# Side-chain changes in a minibinder against a bacterial DUF469 family protein

A phenylalanine at the head of a run of glycines marked the binding site on this bacterial DUF469 family protein. It lay on a strand with accessible backbone, between an acidic helix and a patch of aromatic residues. All structures and binding effects described here were computed rather than measured, and may be mistaken.

Target sequence: MNKRLRKKKRVGEFKELGFELRADLQPGLTESAVDALVDRLIDVVEARQLAFGGGGGGDDKLEGFVQRARRGSATEDDRAALAAFFERDESVVRHEIGALRDAWYGW

Starting binder, 70 residues: MKTIIVVVDGKVEEVEVPAFIADYLERVAANRPASSRRGRFPISVPGLRIESADAELDEDNNRLVLTPRQ

Each mutant was made from the template, meaning the best design up to that point, and was compared with it.

## Leu25→Met

Leu25, in the binder's first helix, rested against target Gly53 and Gly54. Changing it to methionine was predicted to be beneficial, and the mutant became the template. Met25 touched Gly53 and gained no new partner, so the contacts did not explain the improvement. A flexible, unbranched chain may have settled more easily on the flat glycine surface.

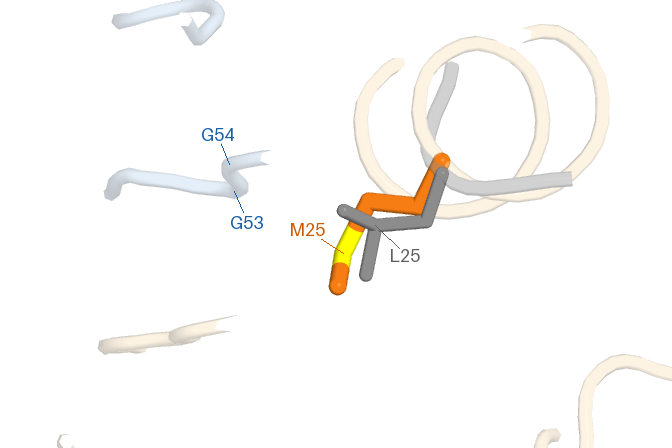
Leu25→Met beside target Gly53 and Gly54, with the old side chain in gray, the new one in orange and target residues in blue. Here and below, any dashes link polar atoms that lie close in one sampled model; some don't hold up in repeat predictions, and the text doesn't count them.

## Val28→Leu

One turn along that helix, binder Val28 touched target Gly55. Leucine here was expected to enhance affinity, and it joined Met25 in the template. Leu28 lay against target Gly54 and Glu63, while binder Arg27 lost its contact with target Trp107. The longer side chain probably spanned the gap to the target's sheet better.

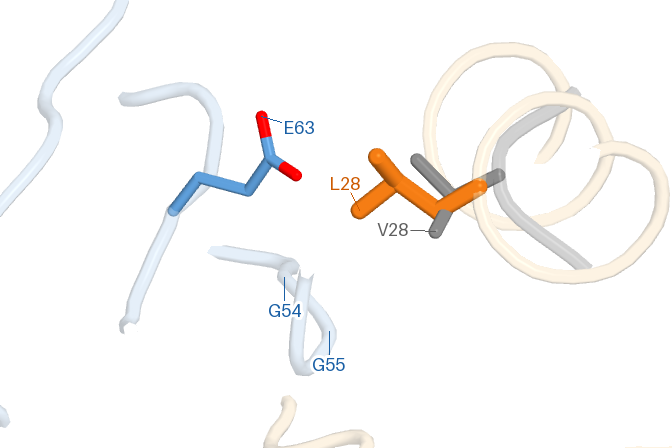
Val28→Leu with target Gly54, Gly55 and Glu63.

## Glu51→Val

Glu51, in a binder loop, leaned on target Val38 and Asp39, close to the latter's negative charge. Valine was predicted to be neutral and was not kept. It retained both neighbors and added target Asp35, while binder Arg49 stopped packing against target Glu46. Any relief from charge repulsion may have been small or offset.

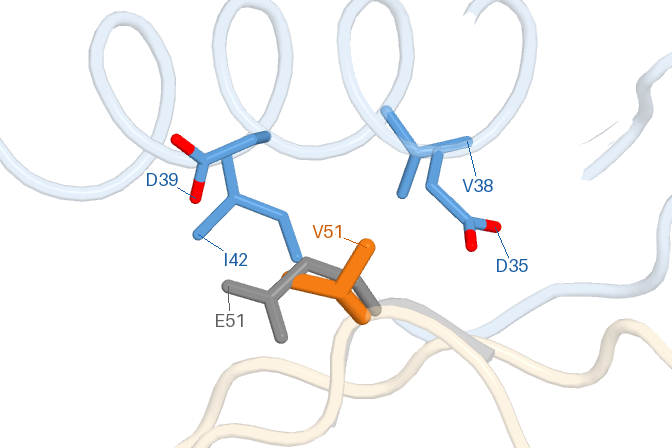
Glu51→Val with target Asp35, Val38, Asp39 and Ile42.

## Phe41→Leu

The binder's loop residue Phe41 covered target Gly55. With leucine in its place, predicted binding was weaker, so phenylalanine stayed. Leu41 still reached Gly55, but binder Met25 lost a contact with target Gly54 that it made in the current template. A flat ring may cover glycine backbone better than a branched chain can.

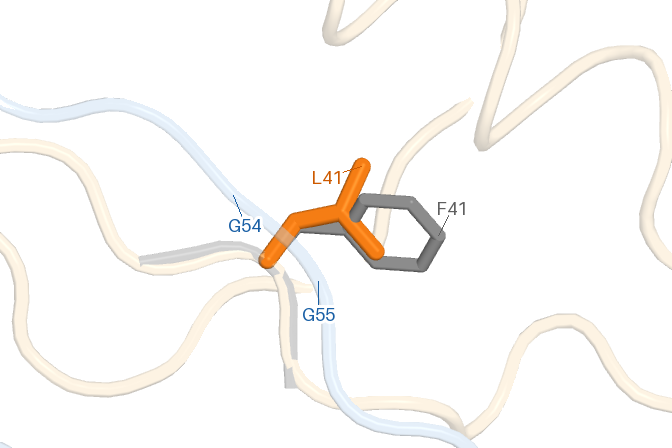
Phe41→Leu with target Gly54 and Gly55.

## Tyr24→Phe

Tyr24, in the binder's first helix, met target Glu20, Gly64 and Phe65. Removing its hydroxyl left predicted binding about the same, and the template stood. Phe24 kept those partners and also touched target Trp107, suggesting that the ring mattered more than the hydroxyl.

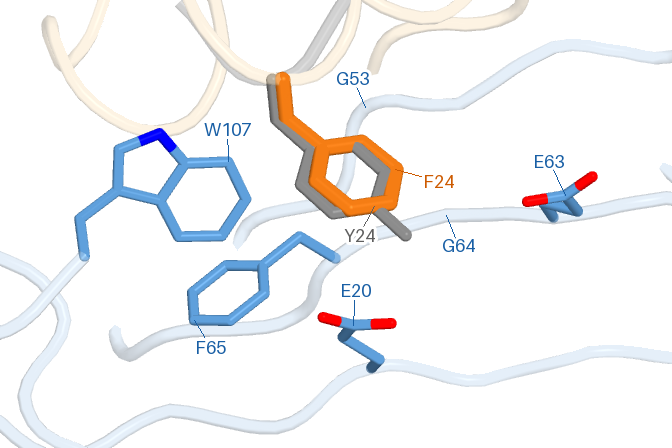
Tyr24→Phe with target Glu20, Gly64, Phe65 and Trp107.

## Ala19→Asn

Ala19, in the same binder helix, only grazed target Gly106. Asparagine was expected to have little effect on affinity and was not adopted. It reached target Trp104, but this contact was probably too peripheral to count for much.

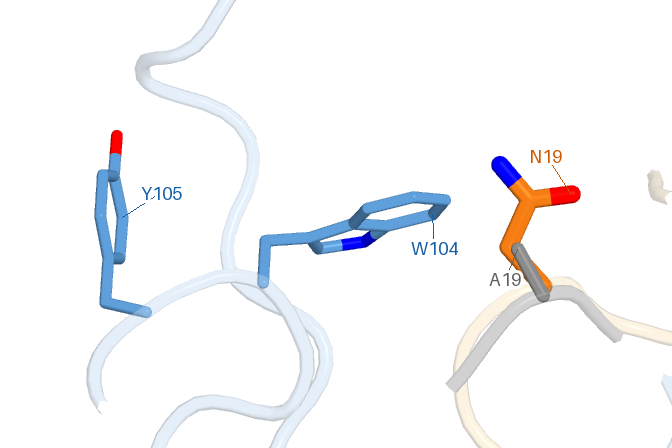
Ala19→Asn with target Trp104 and Tyr105.

## Arg49→Pro

Arg49, on the binder's fourth strand, formed salt bridges with target Asp39, Asp43 and Glu46. It also hydrogen-bonded to the backbone of Asp39 and lay along target Ile42 and Glu46. Proline was predicted to be strongly deleterious and was discarded. The complex could no longer be modelled with confidence. Proline removed the positive charge facing the acidic helix and, lacking a backbone amide hydrogen, may also have disrupted the strand.

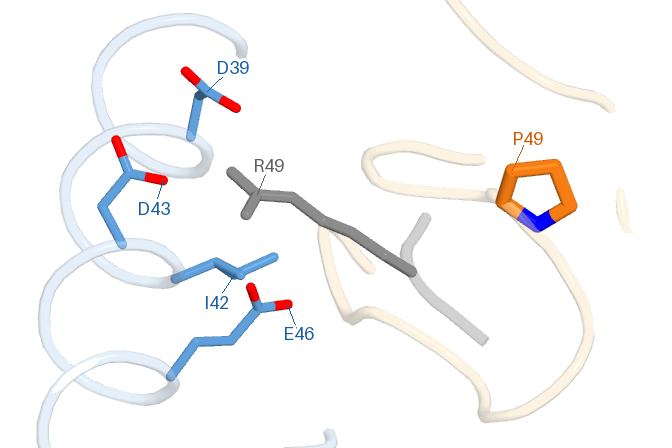
Arg49→Pro laid onto the template's pose, with target Asp39, Ile42, Asp43 and Glu46.

## Ser44→Asp

Ser44, on the binder's third strand, touched target Ile42, hydrogen-bonded to target Glu46 and paired backbone to backbone with target Phe52. Aspartate was expected to reduce affinity greatly, so serine remained. No reliable binding pose emerged. A larger side chain may have crowded the strand pairing, and its negative charge would have sat poorly beside Glu46.

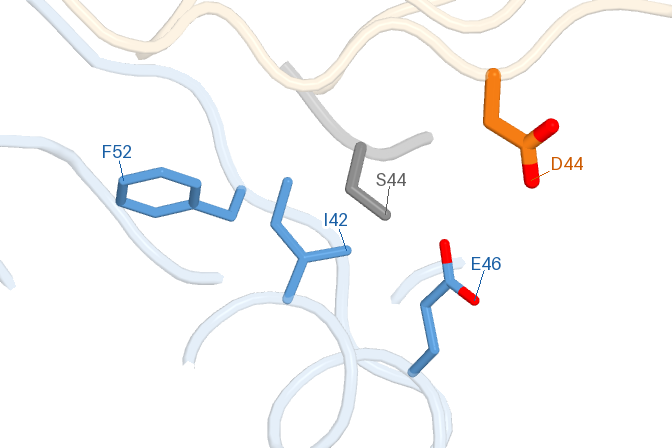
Ser44→Asp overlaid on the template's pose, with target Ile42, Glu46 and Phe52.

## Ser44→Arg

This change put a long, positive side chain where binder Ser44 had met target Ile42, Glu46 and Phe52. Predicted binding was far weaker, and the mutant was dropped. Its placement on the target was uncertain. Since a charge complementary to Glu46 also fared badly, limited room seemed a likelier common cause than charge alone.

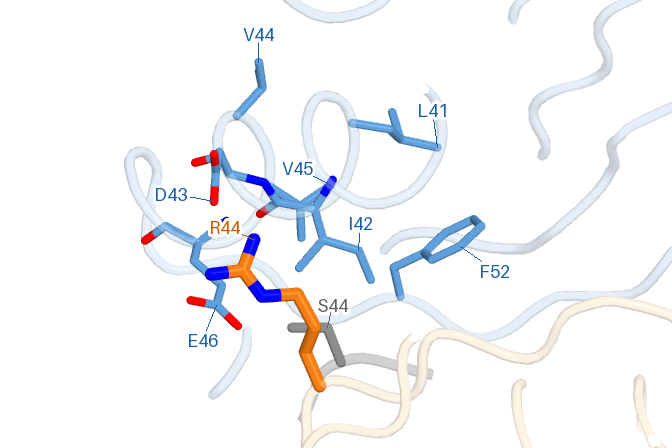
Ser44→Arg superimposed on the template's pose, with target Ile42, Asp43, Glu46 and Phe52.

## Pro42→Phe

Pro42, in a binder loop, nestled against target Val38, Phe52 and Gly54, sharing a backbone hydrogen bond with Gly54. Phenylalanine was predicted to be neutral, and proline was retained. Phe42 preserved all these interactions and added target Gly55 and Leu62. The extra surface brought no evident gain, perhaps because the backbone bond and existing packing already supplied what this position could offer.

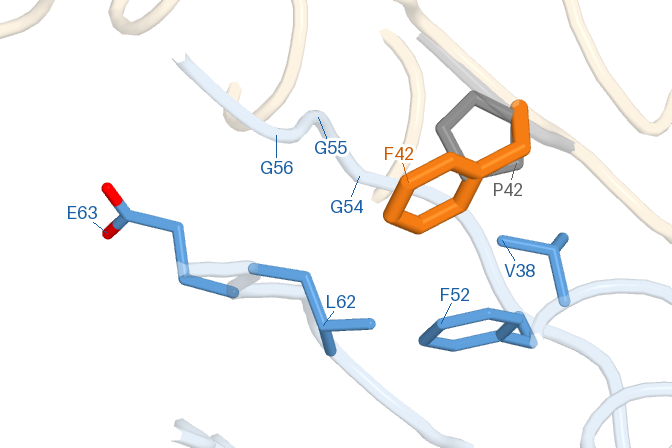
Pro42→Phe with target Val38, Phe52, Gly54, Gly55 and Leu62.

## Pro46→Trp

Pro46, in the loop between the binder's third and fourth strands, touched target Ala69. Tryptophan was expected to reduce affinity sharply and was not carried forward. The mutant had no dependable pose from which to read contacts. The bulky indole may have lacked room, or the loop may have needed proline's rigidity to position the flanking strands.

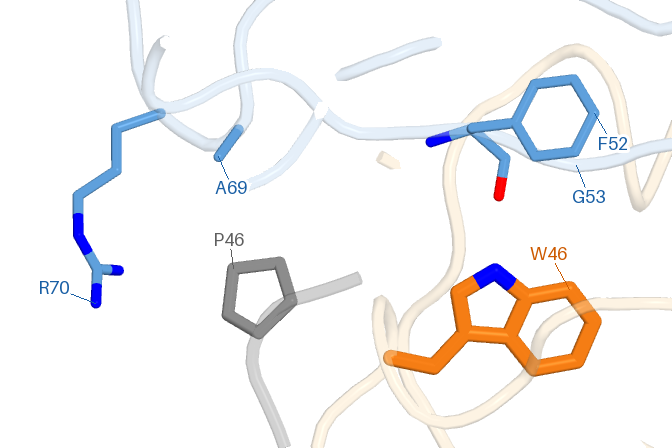
Pro46→Trp laid onto the template's pose, with target Phe52, Gly53, Ala69 and Arg70.

## Ser44→Trp

Here a large aromatic residue replaced binder Ser44, the neighbor of target Ile42 and hydrogen-bond partner of target Glu46 and Phe52. The change was predicted to be highly deleterious, and the template was unaltered. No bound arrangement could be trusted. Together with aspartate and arginine, this suggested a tight space suited to serine's small size and hydroxyl group.

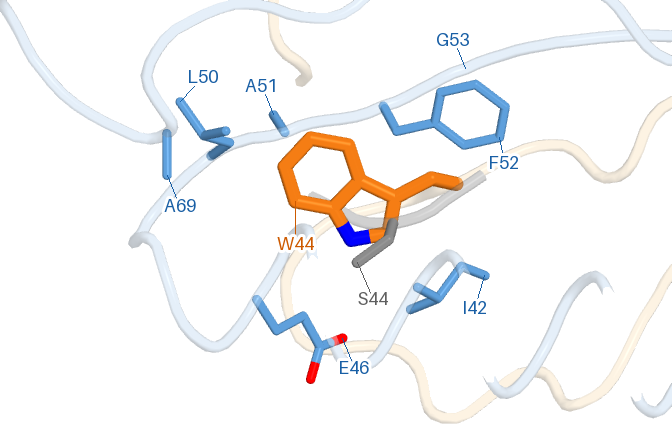
Ser44→Trp overlaid on the template's pose, with target Ile42, Glu46, Leu50 and Phe52.

## Arg49→Trp

Tryptophan took the place of binder Arg49, which had paired with target Asp39, Asp43 and Glu46 while resting on Ile42. Predicted binding was weaker, so arginine stayed. Trp49 kept only the Ile42 contact. Binder Arg27 regained target Trp107, while binder Glu51 stopped packing against target Asp39 and came near the like charge of target Asp35. Losing the salt bridges probably drove the decline, which may have been milder than with proline because tryptophan can sustain a strand.

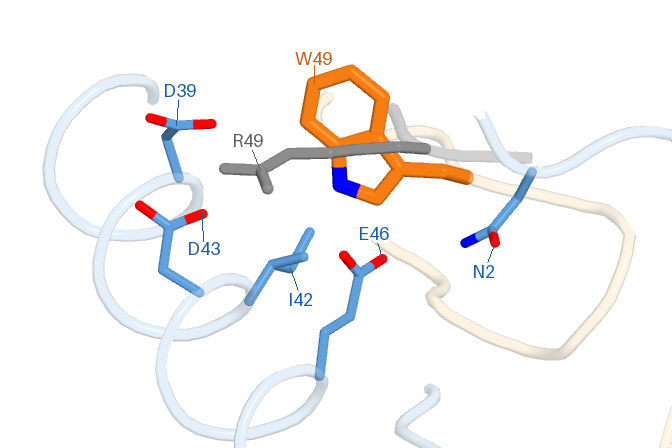
Arg49→Trp with target Asp39, Ile42, Asp43 and Glu46.

## Glu51→Lys

This change reversed the charge of binder Glu51, next to target Val38 and Asp39. Expected affinity hardly moved, and the template kept glutamate. Lys51 touched target Asp35, Val38 and Asp39 and formed a salt bridge with Asp39. Competition from water may have left that ion pair with little net value.

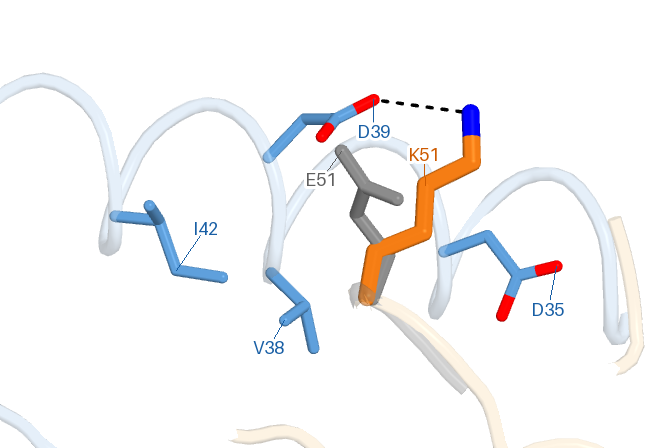
Glu51→Lys with target Asp35, Val38, Asp39 and Ile42.

## Glu51→Asp

Aspartate shortened the acidic side chain with which binder Glu51 reached target Val38 and Asp39. It was predicted to be neutral and was set aside. Asp51 lost Val38 but stayed against Asp39, with the like charges still close. The contact between this position and Val38 therefore appeared dispensable.

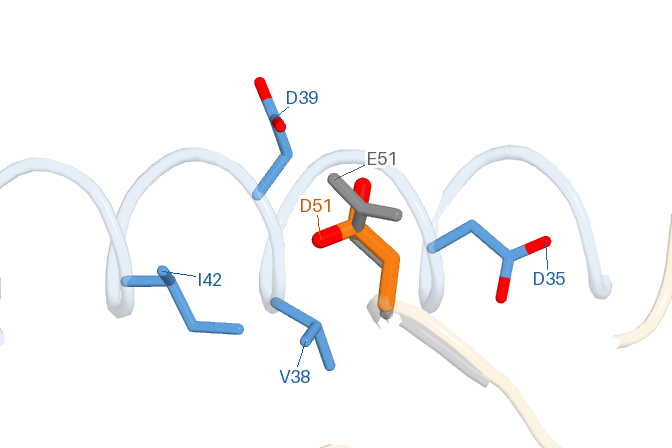
Glu51→Asp with target Asp35, Val38, Asp39 and Ile42.

## Phe20→Tyr

Phe20, in the binder's first helix, sat against target Phe65 and Ala103. Adding a hydroxyl left predicted binding essentially unchanged, so phenylalanine remained. Tyr20 held both contacts and made a hydrogen bond to target Arg101, which may only have replaced bonds to water.

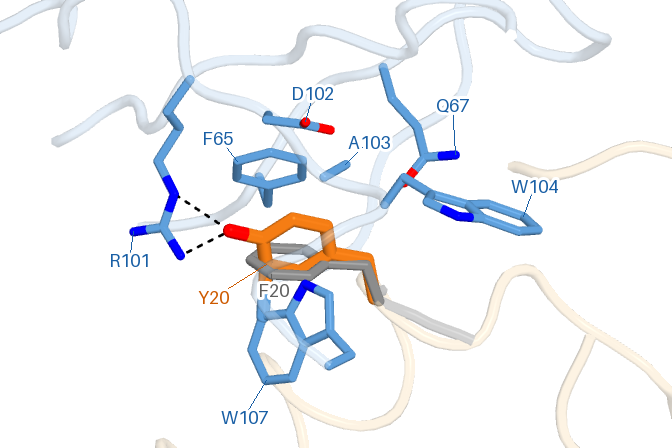
Phe20→Tyr with target Phe65, Arg101, Ala103 and Trp107.

## Ile43→Gln

Ile43, on the binder's third strand, made only glancing contact with target Ile42, Phe52 and Gly53. Glutamine was predicted to be severely deleterious and was rejected. The mutant could not be placed confidently on the target. Such light contacts did not explain so large a loss. Isoleucine, being hydrophobic and β-branched, may have supported the binder's fold and kept Pro42 and Ser44 aligned for backbone pairing.

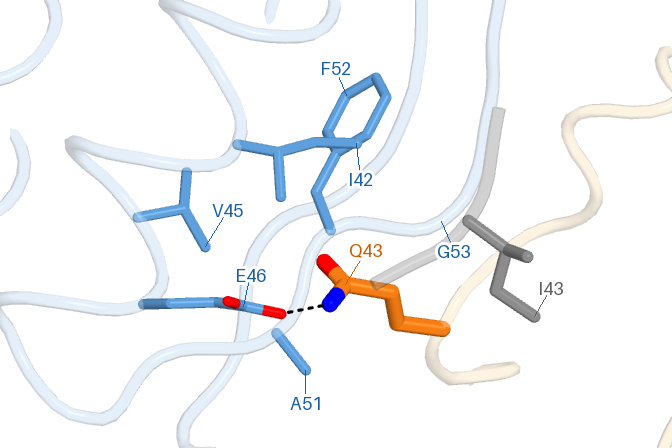
Ile43→Gln with target Ile42, Phe52 and Gly53.

## Glu51→Thr

A small, uncharged polar residue replaced binder Glu51 alongside target Val38 and Asp39. The change was predicted to be neutral and was not taken up. Thr51 touched target Asp35, Val38 and Asp39 and hydrogen-bonded to Asp39. With valine, lysine and aspartate also making little difference, this position seemed largely indifferent to charge and polarity.

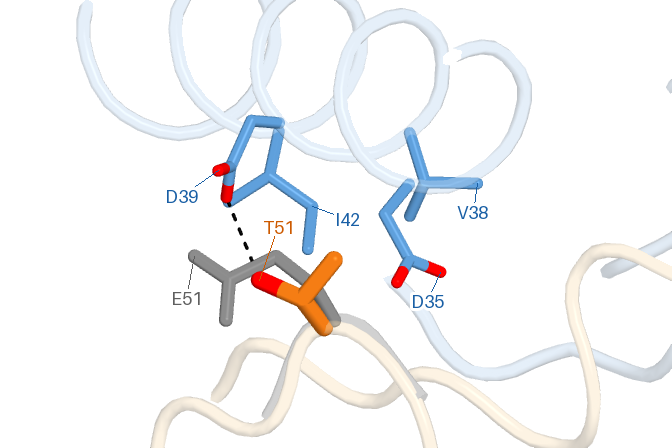
Glu51→Thr with target Asp35, Val38, Asp39 and Ile42.

## Leu25→Met and Val28→Leu together

The best design overall carried Leu25→Met and Val28→Leu. Its predicted binding was far stronger than that of the starting binder, and its interface was modelled with confidence.

Final sequence: MKTIIVVVDGKVEEVEVPAFIADYMERLAANRPASSRRGRFPISVPGLRIESADAELDEDNNRLVLTPRQ

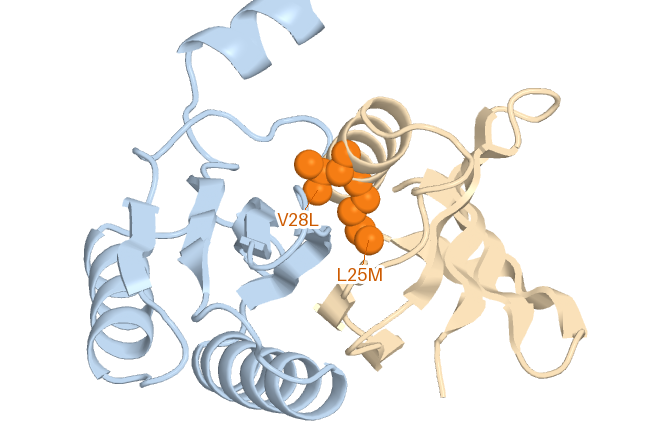
The whole final complex, with the target in pale blue, the binder in pale orange and the changed side chains, Met25 and Leu28, as orange spheres.

## What the predictions favored

The predictions favored a binder that paired its backbone with the target's glycine-rich strand, with binder Pro42 bonding to target Gly54 and binder Ser44 to target Phe52. That segment did best with a small serine at 44, a hydrophobic isoleucine at 43 and a proline at 46. Beside it, binder Arg49 supplied the positive charge for target Asp39, Asp43 and Glu46.

Over the target's glycines, the preferred cover was nonpolar, with methionine at binder position 25, leucine at 28 and phenylalanine at 41. Binder positions 20 and 24 set aromatic rings against target Phe65, and either phenylalanine or tyrosine served.

The changes to avoid in the binder were larger or charged residues at 44, glutamine at 43, tryptophan at 46, leucine at 41 and loss of the arginine at 49, especially to proline. Binder positions 19, 42 and 51 tolerated the substitutions tried, but added contacts there did not yield stronger predicted binding.